The target is a DUF1488 family protein from Rhizobiaceae.

Target sequence: MPLIRKTGAPAPKELGLFWPMQTTEGTTVEVYVYASALQAFDPDSVGPVGLLKRHRPLLERIAGEKYDPNGTGPLHITENDLRAASSGEAAADEIG

Starting minibinder sequence: SRERDAREMREYIERLARVAERTGNPPLAEFVEDKWEKLQNNEFTREMVDFLRDLANYLEAEA

Predicted complex (target, then binder):
Amino acid sequence: MPLIRKTGAPAPKELGLFWPMQTTEGTTVEVYVYASALQAFDPDSVGPVGLLKRHRPLLERIAGEKYDPNGTGPLHITENDLRAASSGEAAADEIG
Amino acid sequence: SRERDAREMREYIERLARVAERTGNPPLAEFVEDKWEKLQNNEFTREMVDFLRDLANYLEAEA
């Protein structure tokens, strides 16, 4: 289910960043990614906030794909999620 | 060393605290308070210090 971006800047929590999204029904979903996952995926020296902003469309697409209405707690996006989604896009681009 | 890491952490937390106050950012202010507690209880890692550095550098440049 596609999630909709809510207004509000990402904020730090623990060793990562979170931001709110919502379902089409208006339920708020907190999306979270560790700084280490972003840095492993894109080892640029811009820092975790810069990496989040650079990859926000990808992160939000993954969040929509990963979202489980029966799930509890924040939606965690992992390094593996990033690698899998990025590889799928690269393959699609090469075909198209 | 542990002492140097603690000194660095204090510096980065102080910088983030000033950003939170200047920008009126409640989630950042809560984060800062949590990291003060971690520092006071000696419950921090080099990874935490590095995260704080990168966060402080970015948010200061943005603000």

All structures and shifts in binding described here come from computation, not from measurement.

## Step 1: F31R/E47F

In the starting design, F31 on binder helix 2 rests against target P12 and K13, while E47 on helix 3 touches target L15. Modeling suggests that with F31R/E47F the binder loses much of its affinity. No reliable bound arrangement emerges, so there are no new contacts to inspect. Trading an aromatic ring for a charged side chain may spoil the packing on P12, but either change could be responsible.

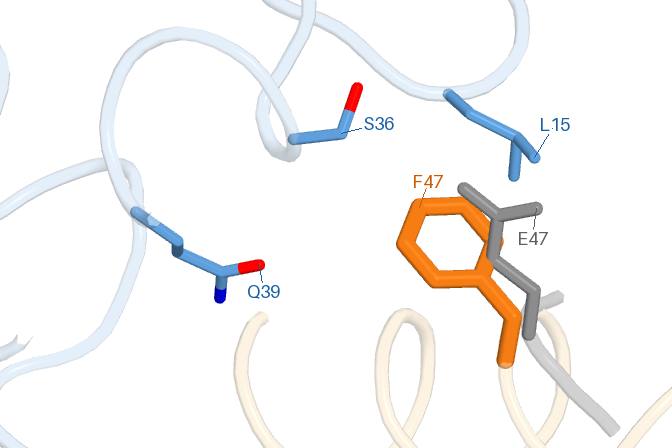
E47F overlaid on the earlier pose near target L15, S36 and Q39, with the old side chain gray, the new one orange and target residues blue. These views use one predicted model apiece and draw its polar contacts as dashes; a bond that most other predictions lack is treated as absent in the text.

## Step 2: E62A/A63Q

Binder E62, at the end of helix 3, forms a salt bridge with target K53, and the terminal A63 has no lasting target contact. The computed verdict on E62A/A63Q is strongly destabilizing for binding. Neither new residue holds on to the target, and the binder shifts position. The salt bridge may help keep this design in register, which alanine cannot do.

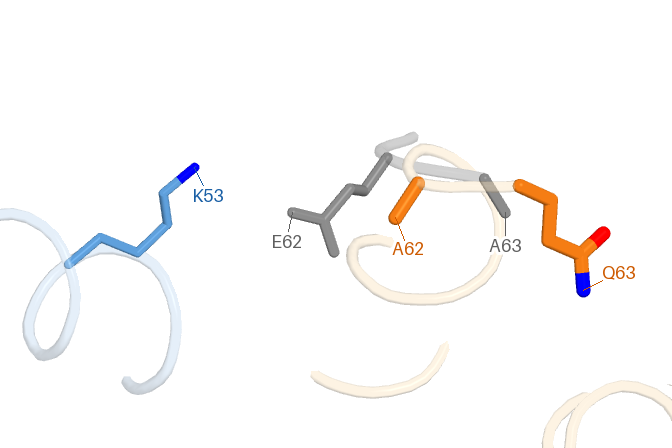
E62A/A63Q shown with target K53.

## Step 3: P27K

P27, in binder helix 2, lies against target A11. With P27K, predicted affinity falls far below that of the starting design. The binder cannot be placed with confidence. Lysine replaces a compact, rigid ring with a flexible charged chain, so it could disturb either the small nonpolar contact or the local backbone shape.

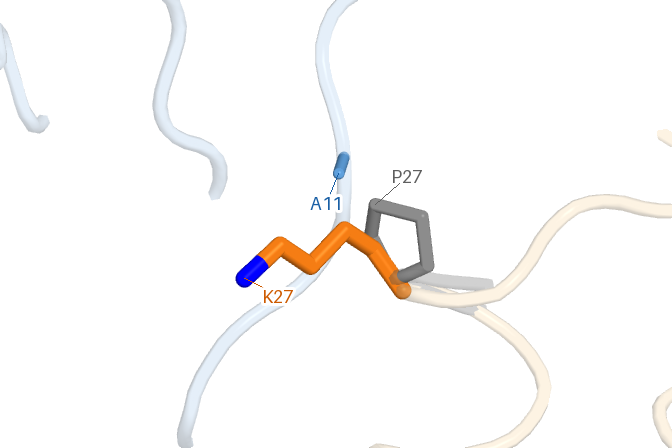
P27K overlaid on the earlier pose beside target A11.

## Step 4: E47D/M48V

These neighbors on binder helix 3 both touch target L15. Modeling indicates that E47D/M48V costs the binder a great deal of affinity, and it yields no dependable complex. Both replacements are shorter and may fail to reach the leucine. Both also suit a helix less well than the residues they replace.

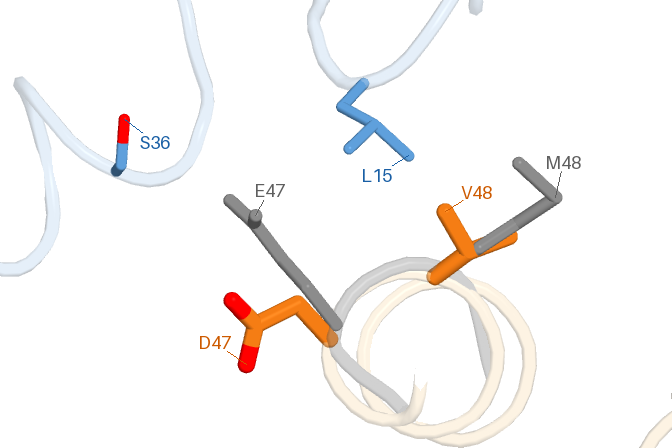
E47D/M48V overlaid on the earlier pose near target L15 and S36.

## Step 5: F31M/E62W

This step alters binder F31, which covers target P12 and K13, and binder E62, the partner of target K53. The pair is predicted to be heavily destabilizing for binding. No clear docking is found. Losing the flat ring, losing the charge or adding tryptophan's bulk could each contribute. The starting design remains the running best.

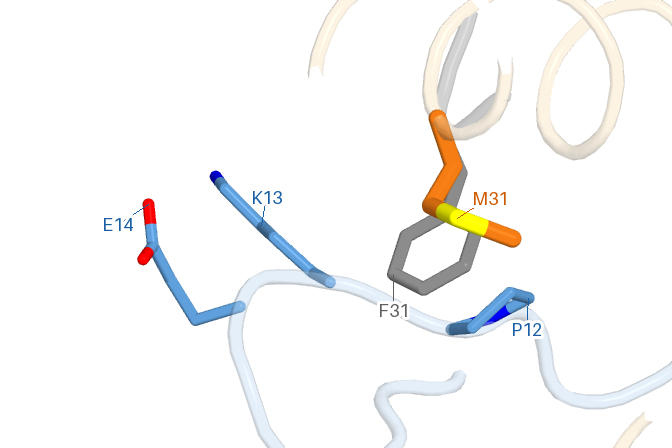
F31M overlaid on the earlier pose near target P12, K13 and E14.

## Step 6: D34S/Y58E

Binder D34 on helix 2 makes no persistent target contact, whereas Y58 on helix 3 leans on target V49 and G50. With D34S/Y58E, predicted affinity rises, and both changes enter the running best.

S34 still does not engage the target. E58 sits against target G47 and V49 and hydrogen-bonds to the backbone of V49 and G50. These two lie in the first turn of a target helix, where exposed backbone NH groups suit a carboxylate. Capping that helix is the likely benefit, although Y58E is not tested alone.

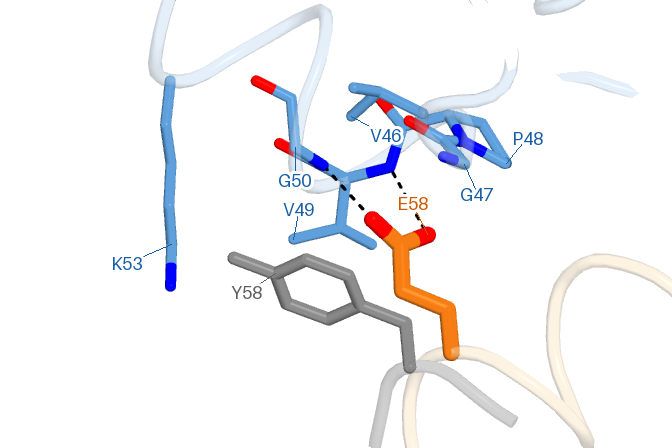
Y58E beside target V46, G47, P48, V49, G50 and K53.

## Step 7: F31R

Here the only change to the new running best is at binder F31, the ring against target P12 and K13. Modeling suggests that upon F31R the binder loses affinity by a wide margin. It finds no trustworthy position on the target. Arginine alone is therefore enough to do the damage in this background, probably because it packs less well on proline and brings a positive charge near target K13.

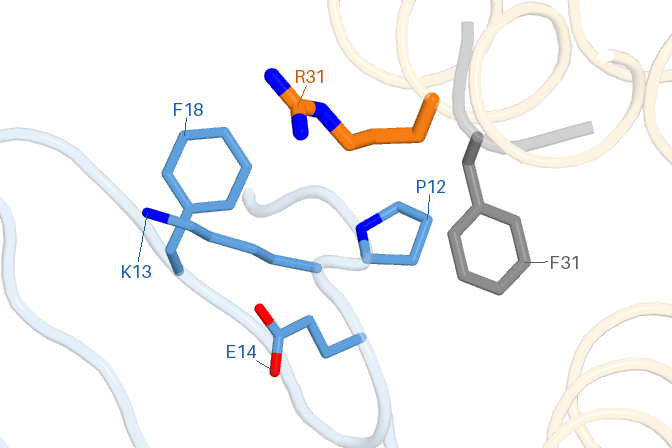
F31R with target P12, K13, E14 and F18.

## Step 8: E58F/E62A

Binder E58 bonds to the backbone of target V49 and G50, and binder E62 pairs with target K53. The predicted verdict on replacing both is severely destabilizing for binding. No convincing complex forms. Phenylalanine's side chain cannot accept those hydrogen bonds and alanine cannot form a salt bridge, so this end of helix 3 presumably loses its polar anchoring.

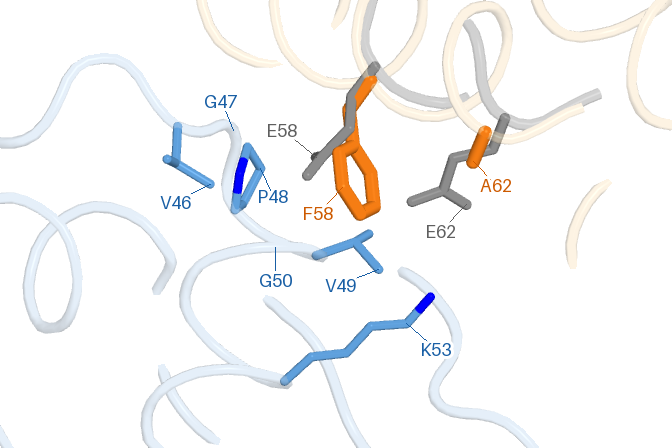
E58F/E62A overlaid on the earlier pose near target V46 through G50 and K53.

## Step 9: F51Y/E58W

F51 on binder helix 3 nestles among target P12, L15, G16, A35 and P48, while binder E58 caps the target helix. With F51Y/E58W, computed affinity drops steeply. The bound geometry is uncertain. Tyrosine may push a hydroxyl into a snug, mostly nonpolar site, and tryptophan removes the capping carboxylate, but their effects cannot be separated.

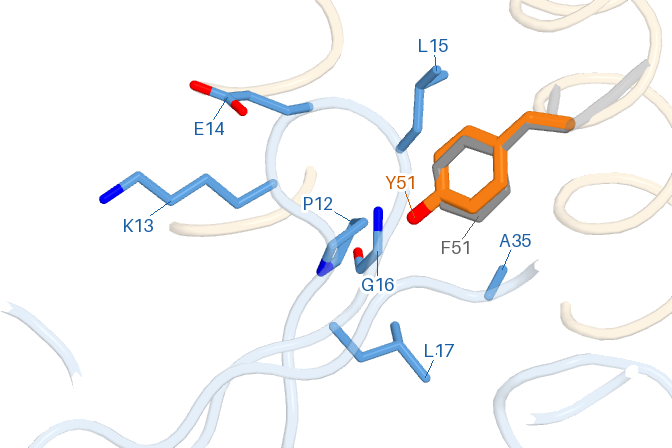
F51Y overlaid on the earlier pose among target P12 through L17 and A35.

## Step 10: L59Y

L59 on binder helix 3 only grazes target V49. Modeling suggests that the binder gains affinity upon L59Y, which joins D34S/Y58E in the running best.

Y59 now reaches target P12. Aromatic rings often stack favorably on proline, and the longer side chain seems to turn a marginal position into a useful contact. Because this is a single change, the predicted gain can be assigned to it.

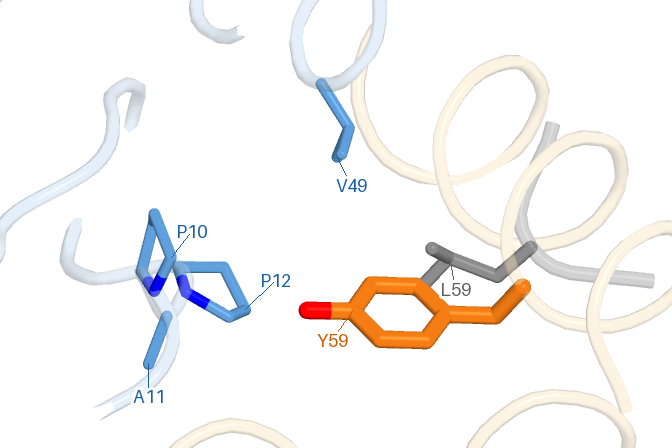
L59Y with target P10, A11, P12 and V49.

## Step 11: E62A/A63Q

The pair from step 2 returns, now on a binder carrying D34S/Y58E/L59Y. Binder E62 still bridges to target K53, and A63 still has no stable contact. The computed verdict is stabilizing for binding, and both changes are carried forward.

Neither A62 nor Q63 makes a lasting target contact, so the contacts do not explain the gain. Possibly E58 and Y59 now secure this end of the helix, making the salt bridge dispensable. The same changes can have opposite predicted effects in different backgrounds.

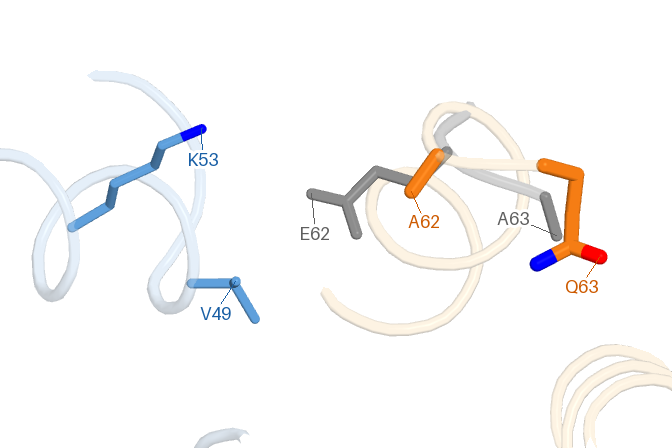
E62A/A63Q shown with target V49 and K53.

## Step 12: F51H/E58F

In the updated running best, binder F51 touches target L15, G16, A35 and P48, and binder E58 hydrogen-bonds to the backbone of target G47, V49 and G50. With F51H/E58F, expected affinity falls sharply. The variant has no well-defined placement. Histidine is smaller and more polar than the ring it replaces, and F58 cannot cap a helix, so both patches plausibly suffer.

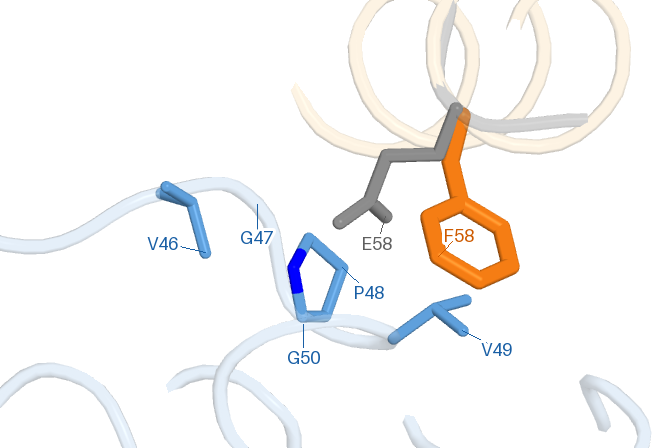
E58F overlaid on the earlier pose beside target V46 through G50.

## Step 13: M48L/F51N

Binder M48 and F51 share target L15, with F51 also meeting G16, A35 and P48. Modeling points to a large loss of affinity upon M48L/F51N, with no credible bound structure. Leucine keeps position 48 hydrophobic, so the small, polar asparagine is the more obvious suspect, although a change of shape at 48 could matter too.

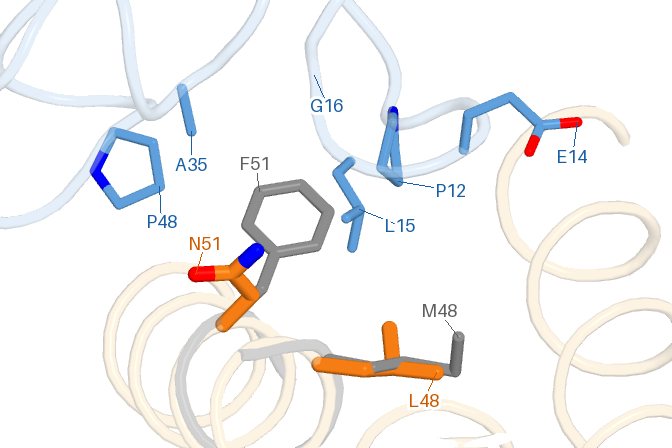
M48L/F51N overlaid on the earlier pose near target P12, E14, L15, G16, A35 and P48.

## Step 14: N41A/E58D

N41 on binder helix 2 has no regular contact with the target, while binder E58 grips the backbone of target G47, V49 and G50. N41A/E58D is predicted to be strongly destabilizing for binding.

A41 remains uninvolved. D58 still touches target G47 and V49 but hydrogen-bonds only to V49, and elsewhere binder K35 loses its bond to the backbone of target E14. Aspartate keeps the charge but is one methylene shorter, which suggests that reach matters here. A contribution from N41A cannot be excluded.

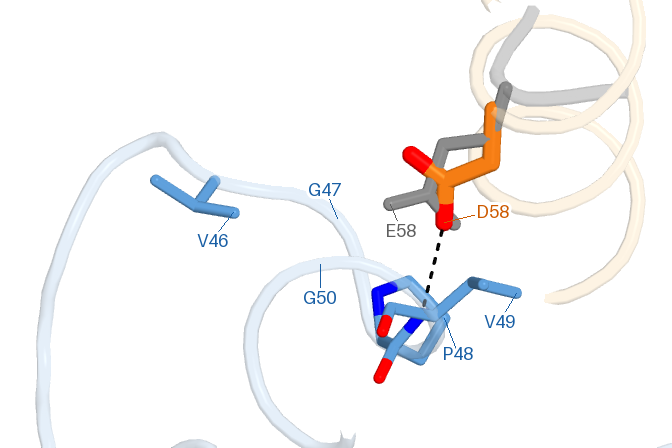
E58D beside target V46 through G50.

## Step 15: K35H/E58H

Both binder residues bond to the target backbone, K35 from helix 2 at E14, and E58 at G47, V49 and G50. With K35H/E58H, modeled affinity falls a long way. No binding mode can be assigned reliably. Histidine has neither lysine's reach nor glutamate's negative charge, so it probably substitutes poorly at each site.

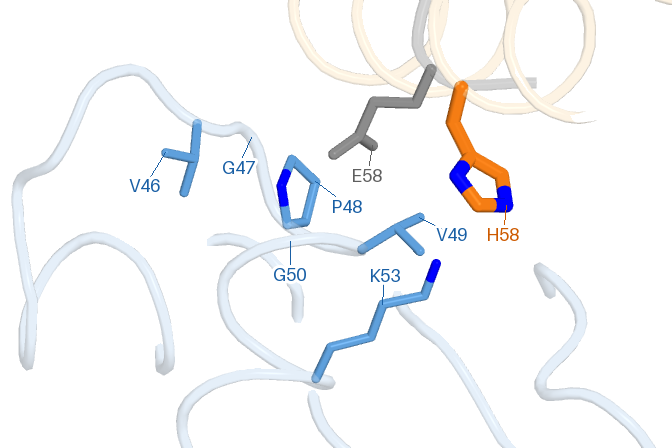
E58H overlaid on the earlier pose near target V46 through G50 and K53.

## Step 16: F31L/E47P

Binder F31 lies over target P12 and K13, and binder E47 meets target L15. Modeling suggests that upon F31L/E47P the binder gives up much of its affinity. Its position on the target is unresolved. Leucine is hydrophobic but lacks a flat aromatic face, while proline could alter the beginning of helix 3 or its contact with L15.

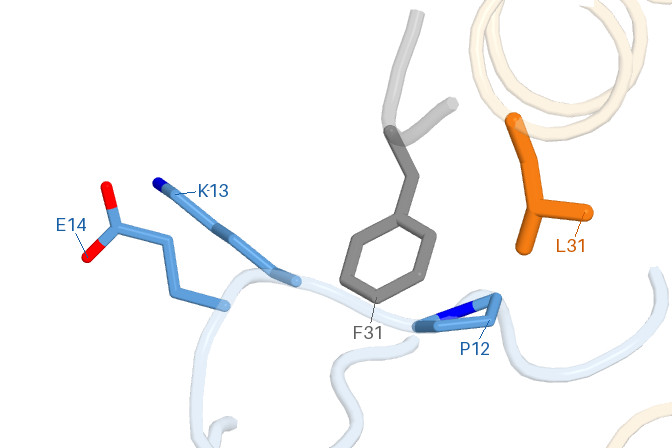
F31L overlaid on the earlier pose near target P12, K13 and E14.

## Step 17: F51S/D54S

Binder F51 and D54, a turn apart on helix 3, both press on target P48, and F51 also reaches L15, G16 and A35. The computed verdict on F51S/D54S is greatly destabilizing for binding. No secure docking results. Serines would likely leave this patch underfilled, and the running best stays as it is.

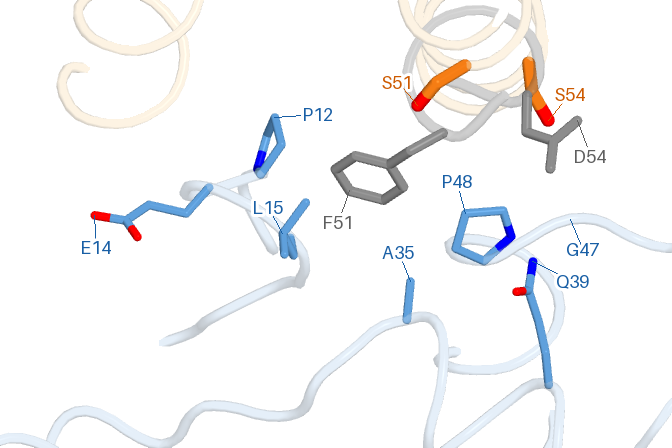
F51S/D54S overlaid on the earlier pose near target P12, E14, L15, A35, Q39, G47 and P48.

## What the predictions favor

The overall best design comes from step 11 and carries D34S/Y58E/L59Y/E62A/A63Q. It is predicted to bind far better than the start, through a confidently modeled interface.

Final sequence: SRERDAREMREYIERLARVAERTGNPPLAEFVESKWEKLQNNEFTREMVDFLRDLANEYEAAQ

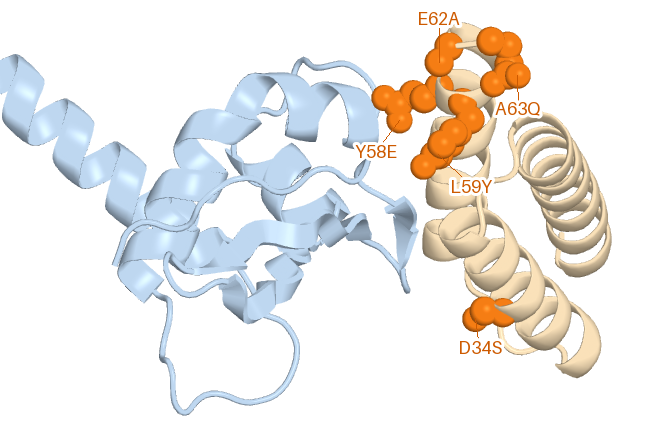
The whole final complex, with the target pale blue, the binder pale orange and side chains that differ from the start as orange spheres.

The predictions favor aromatic and hydrophobic packing around target P12 and L15. Binder L28, F31, L55 and Y59 gather on P12, with single changes supporting phenylalanine over arginine at 31 and tyrosine over leucine at 59. The long side chains of binder E47 and M48 cover L15. Binder F51 spans the patch from L15 to P48, with D54 alongside. Every variant replacing F51 fares much worse, though each also carries a second change.

The favored polar contacts go to the target backbone: a glutamate at binder position 58, long enough to cap the helix at target V49 and G50, and a lysine at 35 reaching target E14. The salt bridge from binder position 62 appears expendable once D34S/Y58E/L59Y is in place.

The predictions argue against arginine at binder position 31 and, in the starting design, lysine in place of P27. With the caution due to paired changes, they also discourage shorter side chains at 47 and 48, smaller or more polar ones at 51, and exchanging E58 for aspartate or an aromatic residue.